The target is the cyanobacterial large ribosomal subunit protein uL29: MSFPKIEEARQLNDEELSQQILEIKKQLANLRLLKATGRLEKPHEFKHTRHRLAQLKTVERERQISNQSSVTSDQLSV

The starting design is an 82-residue minibinder: QSESDAETRAFVKEQAQAFASVLKRQLRSGGGSKDEALKNFAKAMVDDDEEREEFLQALQNGADDDDALLKVIERYLARMLN

Computed backbone of the complex, before any changes:
């Protein structure tokens, strides 16, 4: 059973999204240590974790772009 | 928040010590070129060619000092998580 990953990321608020990104980055650091010591038995774990991070960062970027699209209006009201 | 920053800092220190231990073991037991051990380590940690070359150069500058190696690794991991 696979979960719809990007839809779940979109349900997170900004704080939850930032926390998830940080947790995945920490998970990647741990997997790189296993890779460096030759102990990474399942290369798919590394690949899936990188894919998960990319999905979370996509949602993060979408929110940044949405906020930036109203920045010009805010500048004019100053 | 500052609690999250403290947890991240602790994680970076712990992971940096683990990576430094791996590198130190490879440098001591290899009997081969220190350059090759540093290159192999940088290759395992960093995928991007430009970032890897910067990281490798920093490792080479600190190769004779365990504390310097630890700080280089610590700095890189902190940037990764930022």
């Amino acid at each position: 059973m696979s979960f719809p990953k990007i839809e779940e990321a979109r349900q997170l608020n900004d704080e939850e999204l930032s926390q998830q990104i940080l947790e995945i980055k920490k998970q990647l650091a741990n997997l790189r240590l296993l890779k460096a010591t030759g102990r990474l038995e399942k290369p798919h774990e590394f690949k899936h974790t990188r894919h998960r991070l990319a999905q979370l960062k996509t949602v993060e970027r979408e929110r940044q772009i949405s906020n930036q699209s109203s920045v010009t209006s805010d500048q004019l009201s100053v | 928040q500052s609690e999250s920053d403290a947890e991240t800092r602790a994680f970076v220190k712990e992971q940096a010590q683990a990576f430094a231990s791996v590198l130190k073991r490879q440098l001591r037991s290899g009997g081969g070129s220190k350059d090759e051990a540093l290159k192999n380590f940088a290759k395992a940690m960093v995928d991007d060619d430009e970032e890897r070359e910067e990281f490798l150069q920093a490792l080479q500058n600190g190769a004779d000092d365990d504390d310097a190696l630890l700080k280089v690794i610590e700095r890189y991991l902190a940037r990764m998580l930022n």

The site is a helical surface of the target, mostly between E15 and T37, that mixes charged, polar and nonpolar side chains. Binder helices 1, 2 and 4 face it. All structures and binding outcomes here are computed rather than measured. Each trial alters the best design so far, called the incumbent, and residues belong to the binder unless marked as the target's.

In helix 1, F11 rests against target K26, A29 and N30, and F19 against target R32 and L33. What do F11->Y and F19->I do together?

Computed binding goes down, so the starting design remains the incumbent. The variant cannot be placed reliably on the target, leaving no contacts to explain the loss.

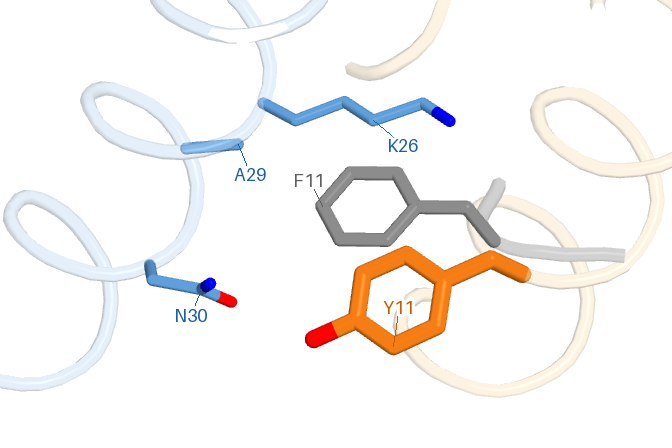
F11->Y, overlaid on the earlier pose near target K26, A29 and N30, with the old side chain gray, the new one orange and target residues blue. Here and below, any dashes link polar atoms that lie close in one sampled model; the description keeps to bonds found in a majority of the models.

In the same helix, S4 grazes target Q19 and L22, while Q15 hydrogen-bonds to target N30. How do S4->R and Q15->K fare?

The pair comes out ahead in the prediction and is kept. R4 forms a salt bridge with target E15, hydrogen-bonds to target Q19, and lies against target Q19 and L22. K15 preserves the existing hydrogen bond. Arginine's reach and charge are the likelier explanation, though neither replacement is tested alone.

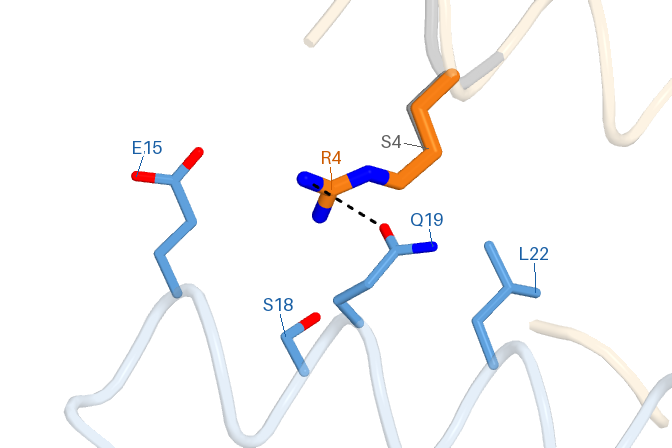
S4->R with target E15, S18, Q19 and L22.

Target A36 takes a backbone hydrogen bond from Q26 in helix 1 and touches A44 in helix 2. What follows from Q26->E and A44->D?

Predicted affinity is about the same, and the incumbent stays. E26 only brushes target A36, and D44 target R32. The R4 salt bridge and V22's contact with target T37 also disappear, so the contacts do not explain the level result.

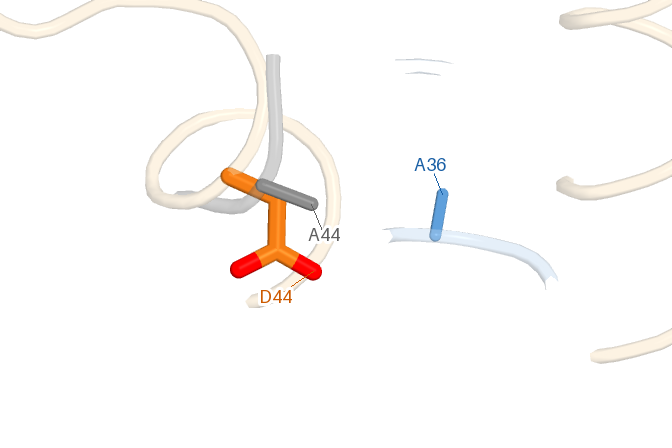
A44->D beside target A36.

A37 in helix 2 has no lasting target contact, whereas M80 in helix 4 leans on target A29. Where do A37->V and M80->Q leave the design?

It scores above the incumbent and takes its place. V37 still lacks a steady partner, and Q80 only skims target K25 and R32, offering no clear reason for the gain.

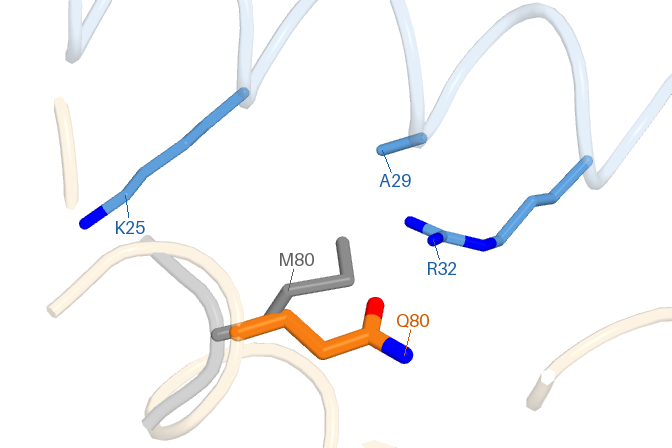
M80->Q near target K25, A29 and R32.

K15 hydrogen-bonds to target N30, and the terminal N82 bonds through its backbone to target K25. What is the effect of K15->R and N82->Q?

Computed binding hardly moves, and neither replacement is kept. Both bonds persist, plausibly because arginine donates hydrogen bonds as lysine does, and glutamine closely resembles asparagine.

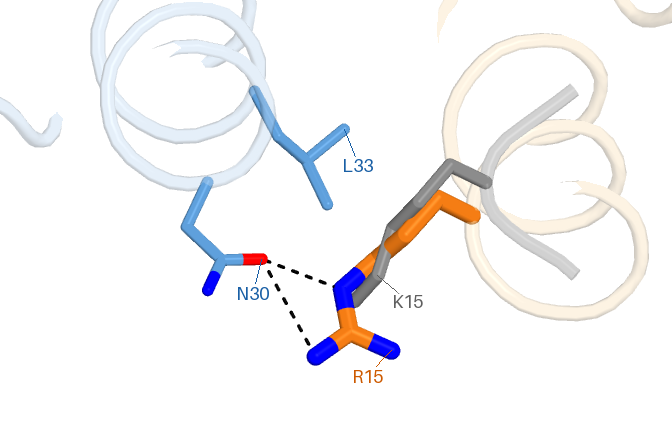
K15->R with target N30 and L33.

E7 in helix 1 lightly touches target K26, while N82 holds its backbone bond to target K25. How does the prediction respond to E7->Y and N82->Y?

Predicted affinity is lower, so both are dropped. Y7 settles against target K26, but Y82 loses the backbone bond. L81 picks up a similar bond and Q80 meets target R32. The bulky rings may fit poorly despite the added contacts.

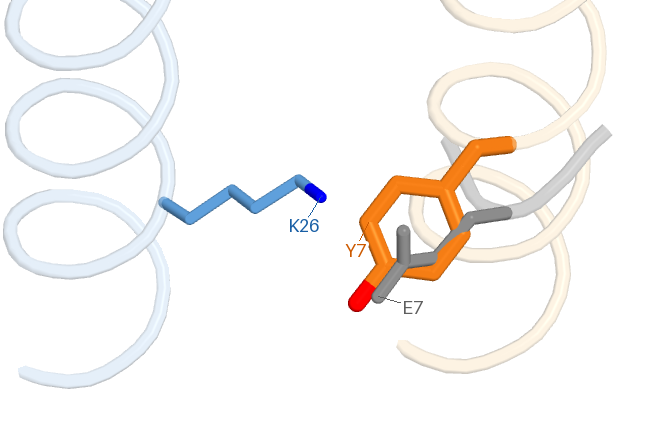
E7->Y beside target K26.

Farther along helix 1, V22 sits against target T37, and R25 has no regular target partner. What happens with V22->M and R25->M?

The variant scores below the incumbent and is set aside. M22 reaches target A36 and T37, M25 stays unengaged, and Q26 loses its bond to the target A36 backbone. The longer side chain at 22 may disturb that neighboring bond.

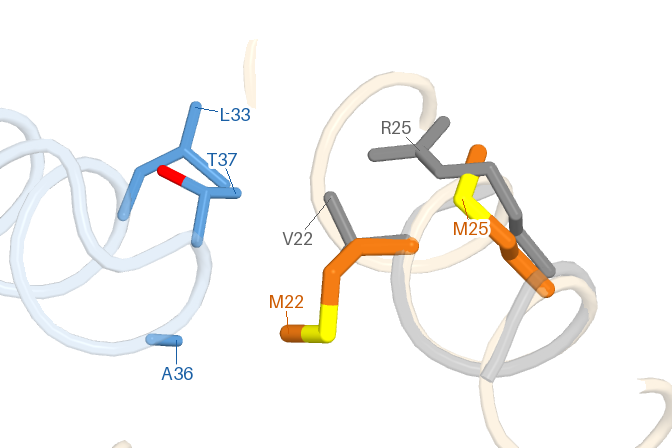
V22->M and R25->M with target L33, A36 and T37.

E7 grazes target K26, and F19 covers target R32 and L33. What comes of E7->A and F19->D?

The incumbent holds, as computed binding goes down. A7 has no steady contact, and D19 keeps only target L33. K15 trades its hydrogen bond with target N30 for one to the target A29 backbone. A small, charged aspartate probably cannot supply the ring's broad nonpolar packing.

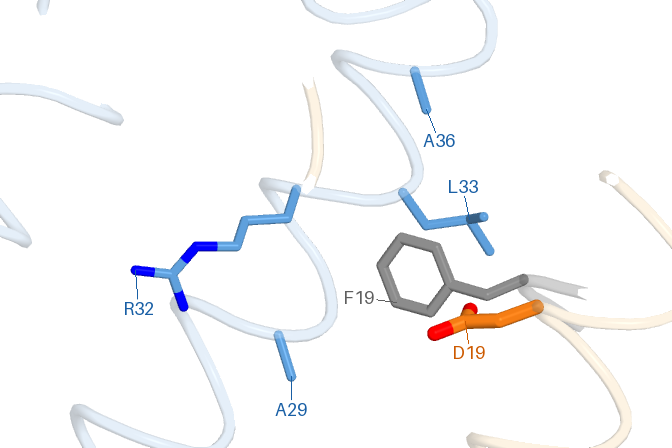
F19->D among target A29, R32, L33 and A36.

F11 lies against target K26 and A29, while K43 in helix 2 just reaches target K35. How do F11->L and K43->D compare?

They come out far behind in the prediction and are discarded. D43 remains marginal, and L11 contacts target K25 and K26, leaving target A29. Some contacts form elsewhere, but R4 loses target L22, L81 loses target K26, and N82 loses its backbone bond. This suggests that the ring helps seat the wider interface.

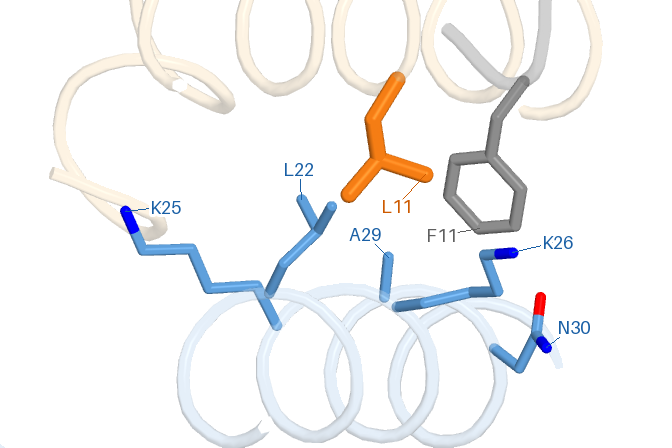
F11->L with target L22, K25, K26, A29 and N30.

With F11 on target K26 and A29, and V22 on target T37, what does pairing F11->L with V22->E do?

Predicted affinity is much lower, and the incumbent stands. E22 still touches target T37, and R4 gains a salt bridge to target E60. However, L11 shifts as before, and the same R4, L81 and N82 contacts vanish. The repetition points toward the leucine without isolating it.

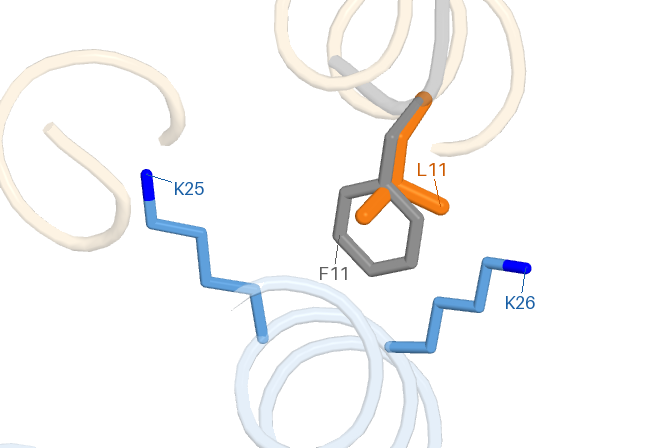
F11->L near target K25 and K26, with the old binder overlaid on the new pose.

D5, early in helix 1, makes no consistent target contact, while F19 spans target R32 and L33. What results from D5->E and F19->R?

Computed binding goes down sharply, and the pair is rejected. E5 remains unengaged. R19 retains target L33 but sits near target R39, and Q26 loses its hydrogen bond. Repulsion between the arginines likely compounds the loss of the ring.

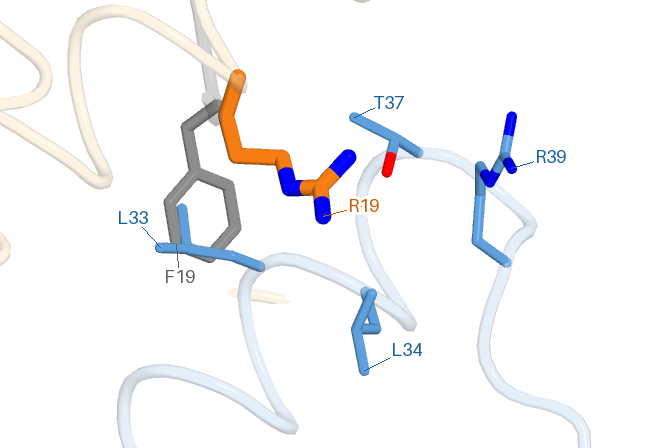
F19->R near target L33, L34, T37 and R39, with the old binder overlaid on the new pose.

T8 in helix 1 brushes target L22 and K26, and D67 in helix 4 has no stable target contact. How do T8->I and D67->A turn out?

Predicted affinity is higher, making this the new incumbent. I8 and E7 both press against target L22, and Q80 against target R32, while A67 finds no partner. Nonpolar isoleucine plausibly suits the leucine better than threonine does, though A67 could contribute indirectly.

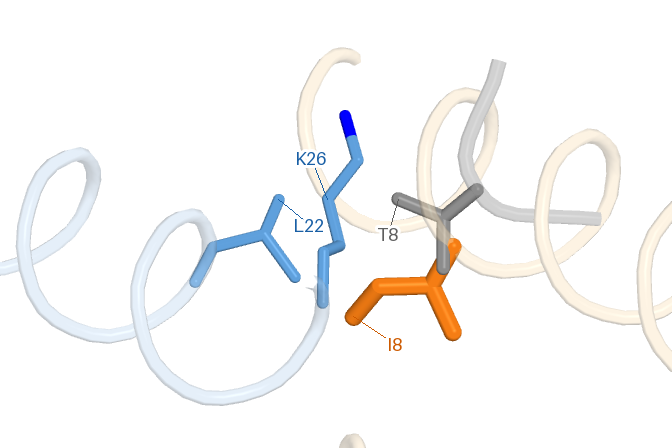
T8->I beside target L22 and K26.

F19 rests on target R32 and L33, and L81 in helix 4 on target K25 and K26. What do F19->S and L81->Q bring?

This variant scores far below the incumbent and goes no further. No dependable bound arrangement emerges. Making both side chains polar probably removes important packing, but their shares cannot be separated.

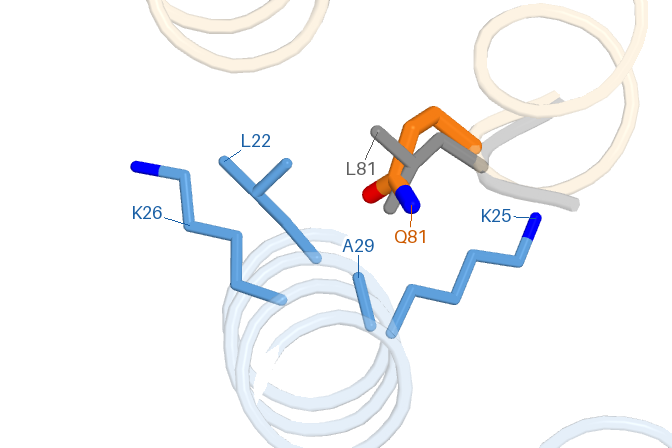
L81->Q with target L22, K25, K26 and A29.

F11 touches target K26 and A29, and K15 hydrogen-bonds to target N30. What happens under F11->Y and K15->A?

The pair falls behind in the prediction and is not retained. Y11 keeps the ring's contacts and adds hydrogen bonds to target N30 and the target K26 backbone. A15 loses contact, and Q80 leaves target R32. The new bonds may not repay the cost of burying a hydroxyl and removing the lysine.

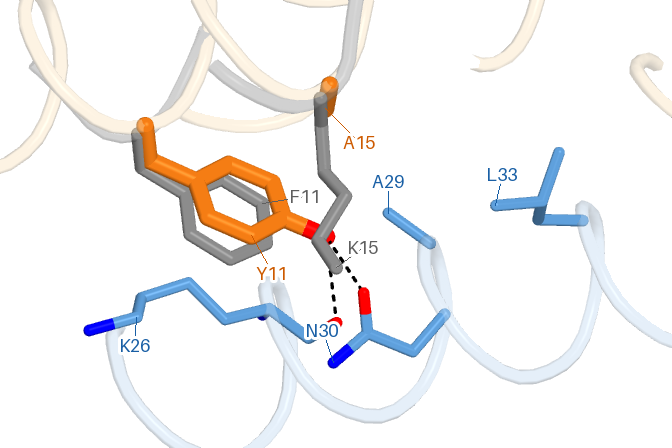
F11->Y and K15->A with target K26, A29, N30 and L33.

Neither S2 in helix 1 nor Y76 in helix 4 steadily touches the target. What is the outcome of S2->P and Y76->E?

Computed binding goes up, and both join the incumbent. Neither new residue engages the target, so their contacts cannot account for the gain. An effect on the binder's own fold is possible.

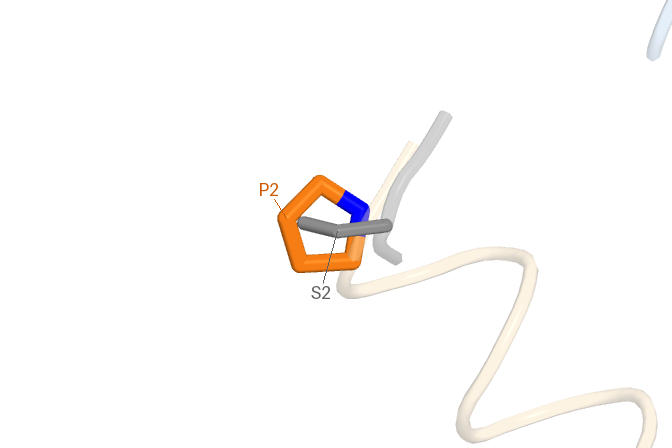
S2->P, with no target residue near enough to show.

In helix 2, N40 lacks a steady target partner, and A44 nestles against target K35 and A36. How do N40->E and A44->I perform?

They score about level with the incumbent, which stays. E40 remains unengaged, while I44 adds packing and a backbone hydrogen bond to target R32. F11 gains contact with target N30, but Q80 loses a hydrogen bond to target R32, so the changes may cancel.

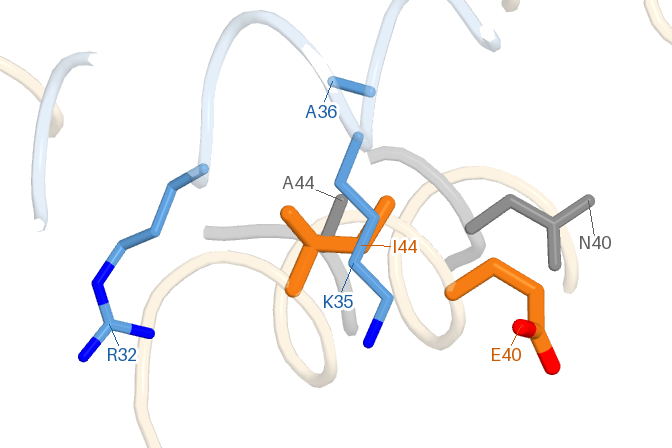
A44->I and N40->E with target R32, K35 and A36.

The best design overall carries S2->P, S4->R, T8->I, Q15->K, A37->V, D67->A, Y76->E and M80->Q. It scores far above the start, and its interface is confidently predicted.

Its sequence is: QPERDAEIRAFVKEKAQAFASVLKRQLRSGGGSKDEVLKNFAKAMVDDDEEREEFLQALQNGADDDAALLKVIERELARQLN

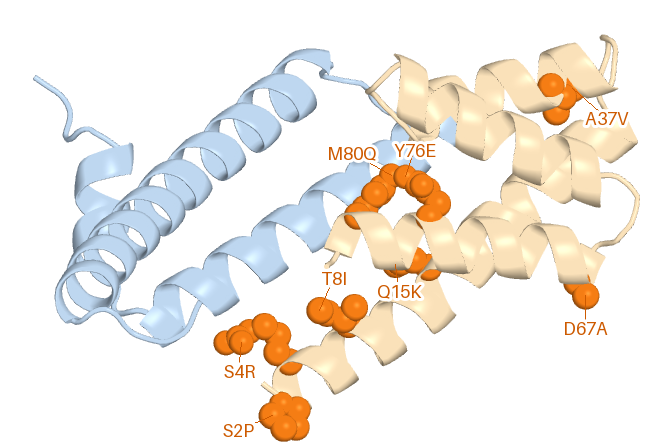
The final complex, with the target pale blue, the binder pale orange and side chains that differ from the start as orange spheres.

Against this target, the predictions favor a nonpolar center: phenylalanine at 11 against target K26 and A29, and at 19 against target R32 and L33. Aliphatic side chains extend it, with I8 on target L22, A18 on target L33, V22 on target T37, and L81 on target K25 and K26.

Around that center, they favor complementary charges and hydrogen bonds. R4 pairs with target E15, E7 with target K26, and D47 with target R32 and R50. A long donor at 15, lysine or arginine, serves target N30. Q26 bonds to target A36, Q80 and the M45 backbone to target R32, and the N82 backbone to target K25. Position 44 appears tolerant.

The predictions disfavor replacing either phenylalanine, especially with leucine at 11 or a positive charge near target R39. Designs with methionine or glutamate at 22, glutamine at 81, or tyrosines at 7 and 82 also score lower. Every replacement is tried in a pair, so these preferences for single positions remain inferences.